# Changing a minibinder against a thioredoxin domain-containing protein

The target is a thioredoxin domain-containing protein from Bacteroidota.

Target sequence: MKFKILICIIFFIVSAQKSQSQNYQVYNFNQLEPLLNLKNDTTYVINFWATWCKPCIEEMPAFNQLHLNYISQKVAVILVSLDFGNNYQSRIYKFAQKHSLKPQIIILDDPKSNIWIDKVSPEWSGAIPATLIYNRNKRMFFEQSFNYKELEEKLKNFIE

Starting binder: RKEHPKMDFLKFMELLEEIKKKRLSKEEILEELKAFRRERQGGGIPEENLEEVAEMIYEFYFLQ

All structures and binding outcomes here were computed, not measured.

1. The Phe12His and Pro46Asp mutant was predicted to bind less strongly than the starting design, our first baseline. In the binder's first helix, Phe12 had touched the target's Trp52 and Phe84, but histidine kept only Trp52. Asp46, in a loop, added a backbone hydrogen bond to Trp52, apparently too little compensation.

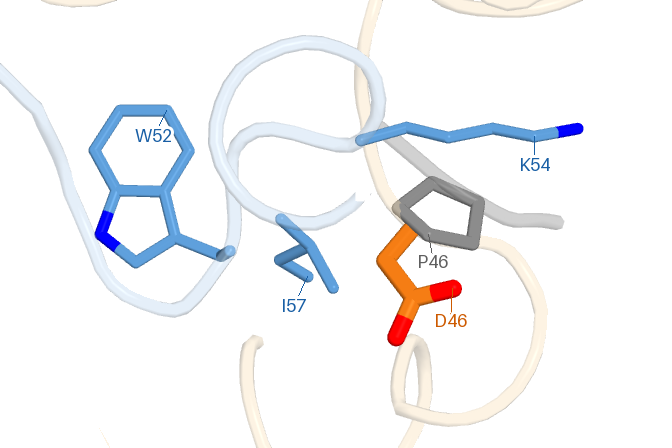
Pro46Asp beside target Trp52, Lys54 and Ile57, with the old side chain gray, the new one orange and target residues blue. In every panel, a dashed line is a polar contact in that particular model; the text counts only contacts that most of the models share.

2. Phe9Tyr and Asn49Phe made the binder more potent in the prediction, and became part of the baseline. Tyr9 kept the target's Leu82, Trp116 and Ile128 but lost Trp52. In the third helix, Asn49 had made no steady contact, whereas Phe49 lay against Trp52, joined by the binder's Ile45. Covering that large aromatic ring plausibly helped.

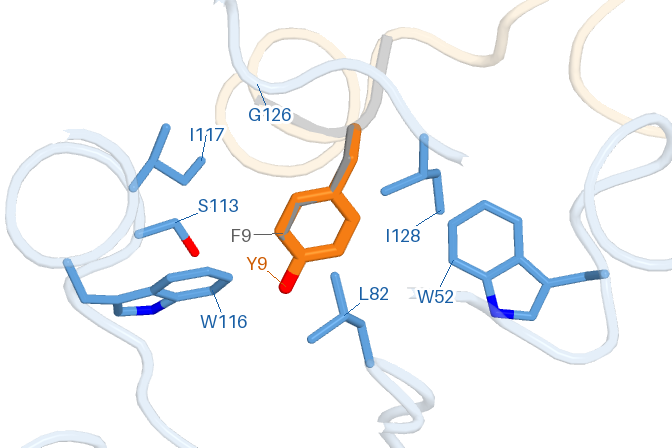
Phe9Tyr among target Trp52, Leu82, Trp116 and Ile128.

3. Introducing Leu10Arg, Leu16Phe, Phe49Thr and Glu52Leu gave much looser predicted binding. Arg10 gained hydrogen bonds and a salt bridge to the target's Asp118, and Phe16 still met Phe84. However, Thr49 only grazed the target's Trp52, and Leu52 gave up the salt bridge to Arg91. The new polar contacts seemingly could not offset the losses.

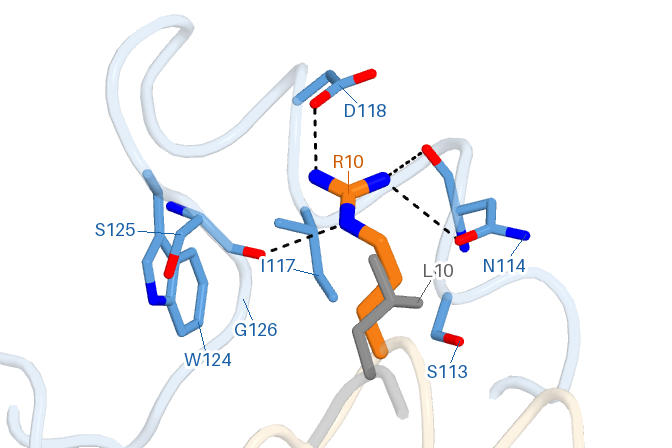
Leu10Arg near target Asn114, Ile117 and Asp118.

4. With Asp8Ser and Met56Gln, the modelled complex seemed far more loosely bound. Binder position 8 hardly reached the target either way. Met56, in the third helix, had rested against the target's Phe84 and Arg91, while glutamine offered only a hydrogen bond to Arg91. The binder's Phe49 and Phe60 also lost aromatic partners, suggesting that a polar residue unsettled this greasy surface.

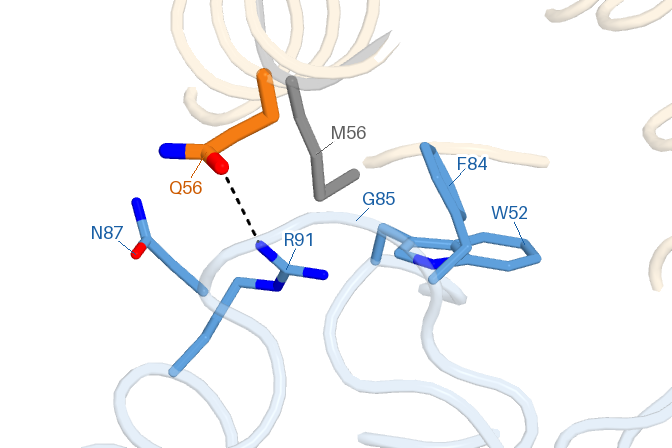
Met56Gln near target Phe84 and Arg91.

5. The mutant combining Pro5Trp, Met7Val, Tyr9Val and Glu59His was predicted to bind far less strongly than the baseline. It could not be placed reliably on the target, so its contacts offer no explanation. Binder Met7 and Tyr9 had both leaned on the target's Ile128, and shortening them together may have been costly.

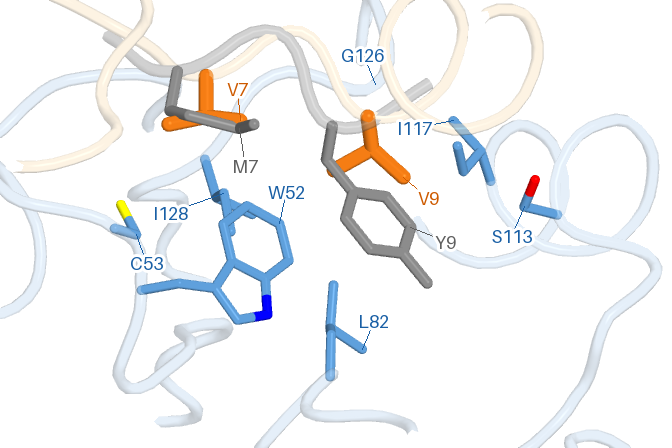
Tyr9Val and Met7Val with target Trp52, Leu82 and Ile128.

6. Arg40Gln, Met56Ile, Ile57Val and Glu59Asp raised the predicted potency, and all were carried forward. Binder Ile56 and Val57 stayed against the target's Phe84, Asp59 kept a backbone hydrogen bond to Asn86, and position 40 still had no steady partner. The contacts do not explain the gain, though position 56 notably stayed hydrophobic.

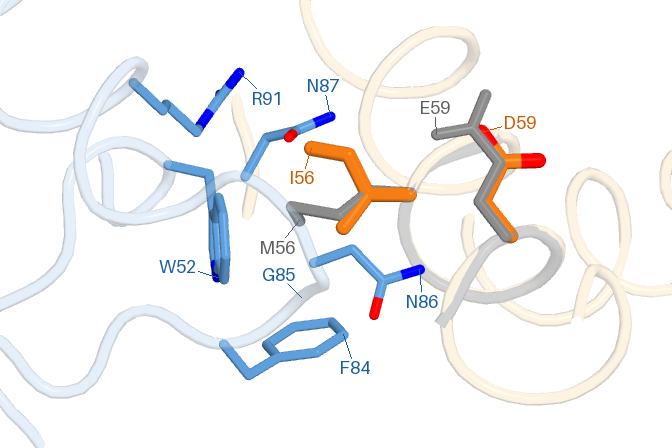
Met56Ile and Glu59Asp near target Phe84, Asn86 and Arg91.

7. When Leu10His and Glu52Trp went in, predicted binding became much looser. His10 kept its backbone hydrogen bond to the target's Gly126 but lost leucine's close fit against Ser113 and Gly126. The binder's new tryptophan touched the target's Trp52 and Arg91, at the price of the salt bridge. Either loss could have mattered.

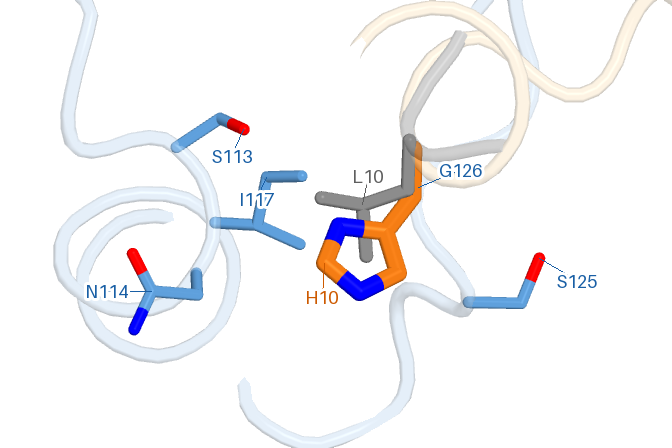
Leu10His beside target Ser113, Ile117 and Gly126.

8. With Lys2His and Met7Gln, the complex seemed much less tightly bound in the model. Both lie in the binder's opening loop, where His2 lost the salt bridge to the target's Glu150. Gln7 kept Cys53 and the backbone hydrogen bond to Ile128, but no longer nestled against Trp52 or Ile128. An amide probably suits those nonpolar neighbors poorly.

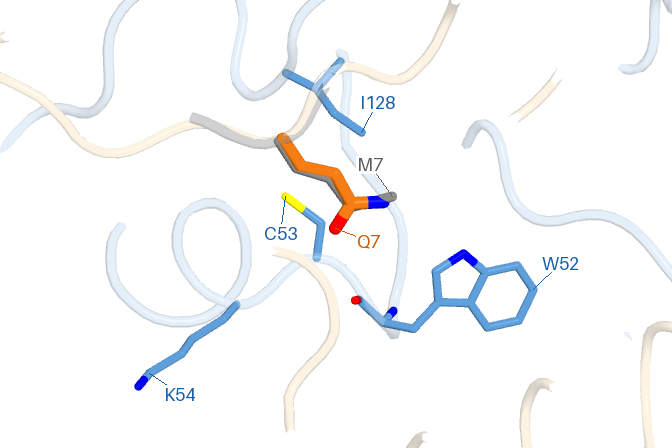
Met7Gln beside target Trp52, Cys53 and Ile128.

9. For Lys6Leu with Leu16Val, the prediction was weaker binding than the baseline. Leu6 spread across more of the target, including Ile128 and Pro129, but could not form lysine's salt bridge to Glu143. The shorter Val16 scarcely reached the target's Phe84. A broader footprint did not guarantee a better prediction.

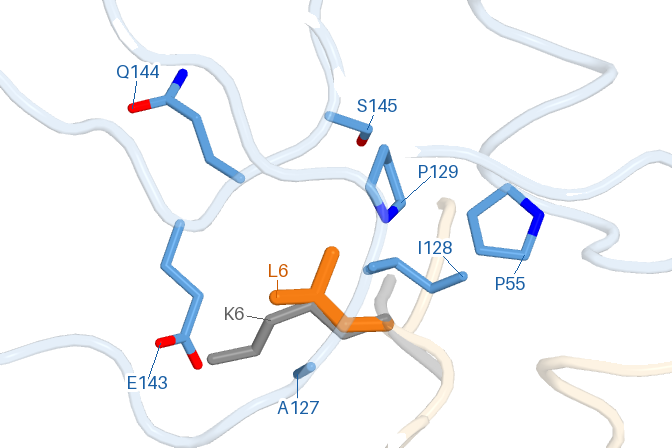
Lys6Leu near target Ile128, Pro129 and Glu143.

10. Tyr9Phe and Pro46Ala left predicted potency about the same, and the baseline stood. Phe9 kept tyrosine's partners, while Ala46 stayed against the target's Lys54 and added a backbone hydrogen bond to Trp52. The hydroxyl thus looked dispensable, hinting that Phe49 drove the gain in mutant 2.

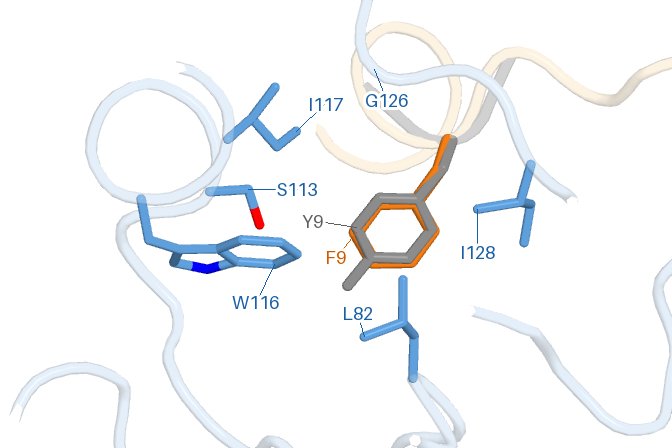
Tyr9Phe among target Leu82, Trp116 and Ile128.

11. Introducing Tyr9Ala and Phe49Tyr loosened predicted binding sharply. Tyr49 still met the target's Trp52, but Ala9 lost Leu82 and Trp116, keeping only Ile128 and the backbone bond to Gly126. The binder's Met13 picked up Leu82, yet probably could not replace a ring in that hydrophobic pocket.

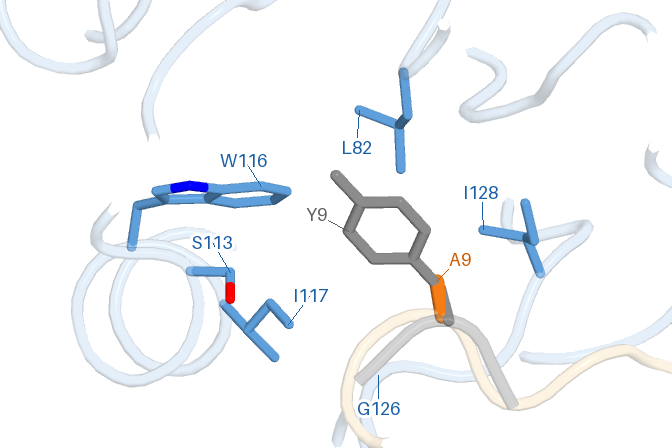
Tyr9Ala among target Leu82, Trp116 and Ile128.

12. With Met13Gln and Arg37Ser, the modelled complex seemed more tightly bound, and both joined the baseline. Binder position 13 only brushed the target's Ser113 before and after, and position 37, in the second helix, had no steady contact. The contacts leave this gain unexplained. Arg37 had approached the target's Lys54 in mutants 4 and 10, so reduced repulsion is one possibility.

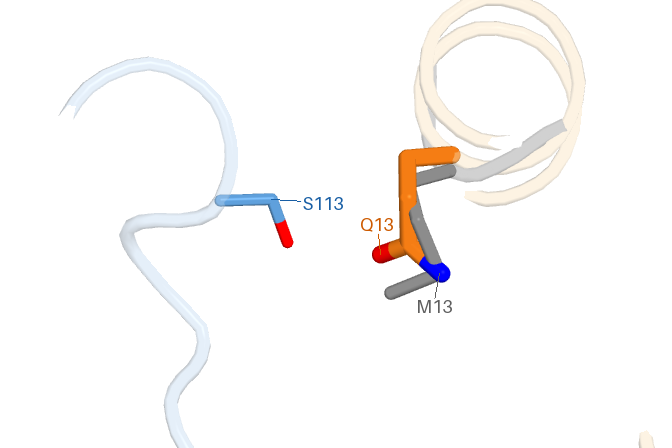
Met13Gln near target Ser113.

13. The Tyr9Phe, Leu10Lys, Gly44Asn and Phe60Tyr mutant was predicted to bind far less strongly. Binder positions 9, 44 and 60 kept their partners, but Lys10 lost the snug fit against the target's Ser113, Asn114 and Gly126. As in mutants 3 and 7, a polar replacement for leucine was a suspect, though never tested alone.

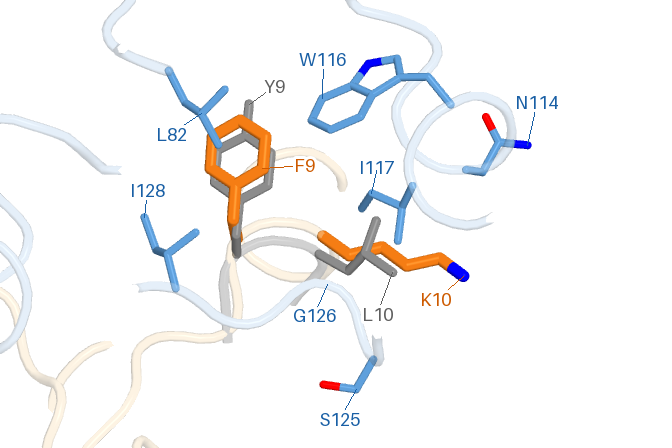
Tyr9Phe and Leu10Lys near target Trp116, Ile117 and Gly126.

14. Met7Val, Phe12Ile, Pro46Val and Phe60Thr left the binder much less potent in the prediction. Val7 traded side-chain contact with the target's Ile128 for Pro55, and Val46 gained a backbone bond to Trp52. Binder Ile12, Thr60 and the unchanged Ile56 all lost Phe84, and uncovering that ring likely hurt.

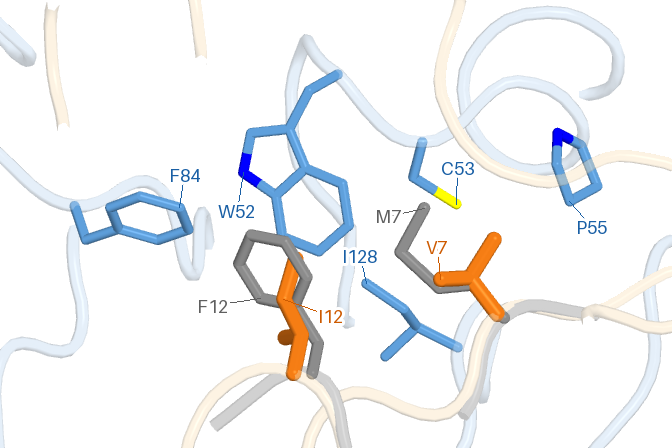
Met7Val and Phe12Ile near target Trp52, Phe84 and Ile128.

15. When Pro46Ala and Phe60Asp were introduced, predicted binding loosened. Ala46 swapped side-chain contact with the target's Trp52 for a backbone hydrogen bond. Asp60, in the third helix, lost Phe84 and hardly reached Gly85. Since Ala46 was tolerated in mutant 10, replacing the ring with a small charged group was the likelier cause.

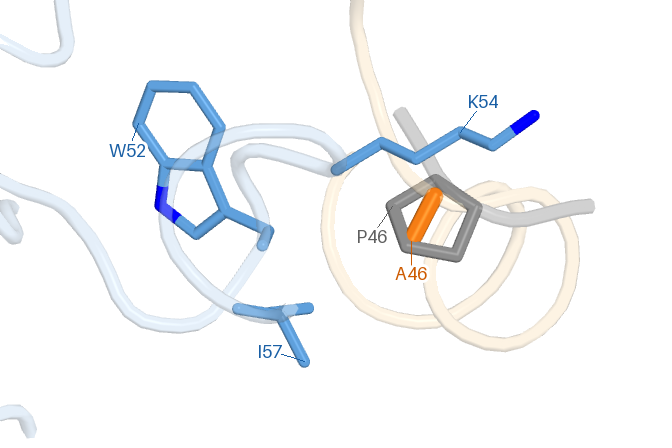
Pro46Ala beside target Trp52, Lys54 and Ile57.

16. With Leu16Val and Glu52Met, the modelled complex seemed more loosely bound. Val16 no longer reached the target's Phe84, and Met52 lay against Arg91 without pairing with its charge. Both losses echoed earlier mutants, but their effects could not be separated.

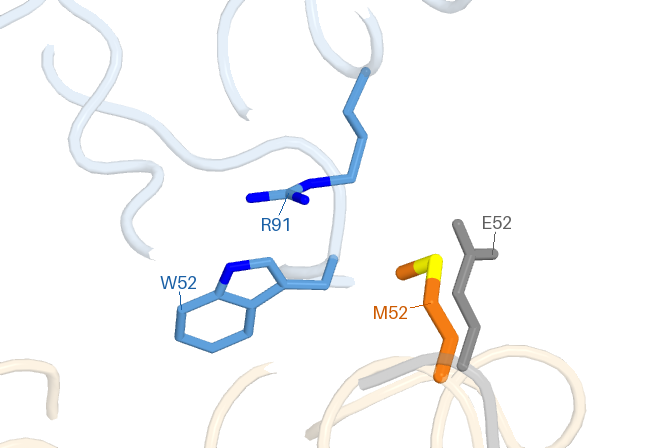
Glu52Met near target Trp52 and Arg91.

Mutant 12 was the best design overall, with a confidently modelled interface and far stronger predicted binding than the start. It carried Phe9Tyr, Met13Gln, Arg37Ser, Arg40Gln, Asn49Phe, Met56Ile, Ile57Val and Glu59Asp.

Final binder: RKEHPKMDYLKFQELLEEIKKKRLSKEEILEELKAFSREQQGGGIPEEFLEEVAEIVYDFYFLQ

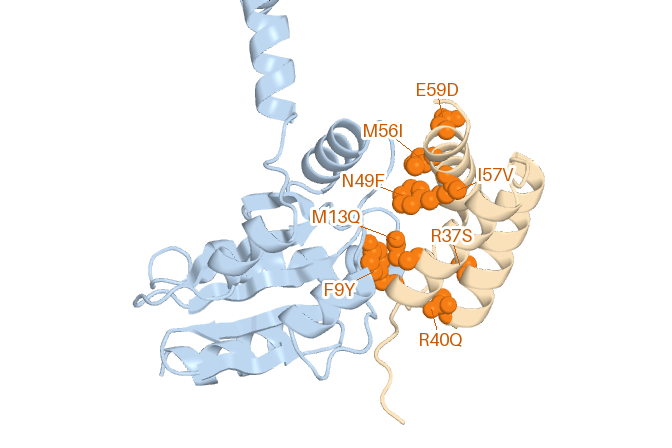
The final complex, with the target pale blue, the binder pale orange and side chains that differ from the start as orange spheres.

Although every mutant combined changes, the predictions consistently favor hydrophobic cover for the target's Trp52 and Phe84. Binder Met7, Phe12 and Phe49 supply much of it for Trp52, while Phe12, Leu16, Ile56, Val57 and Phe60 surround Phe84. They also favor an aromatic ring at binder position 9, against the target's Leu82, Trp116 and Ile128, and leucine at position 10, beside Ser113 and Ile117.

Around this core, the predictions favor keeping the backbone hydrogen bonds to the target's Gly126 and Ile128, along with the salt bridges from binder Lys6 to Glu143 and binder Glu52 to Arg91. Peripheral binder positions 13, 37 and 40 accepted neutral polar residues. The predictions argue against stripping out the core's rings, putting polar groups in its hydrophobic positions, or trading a salt bridge for extra surface contact.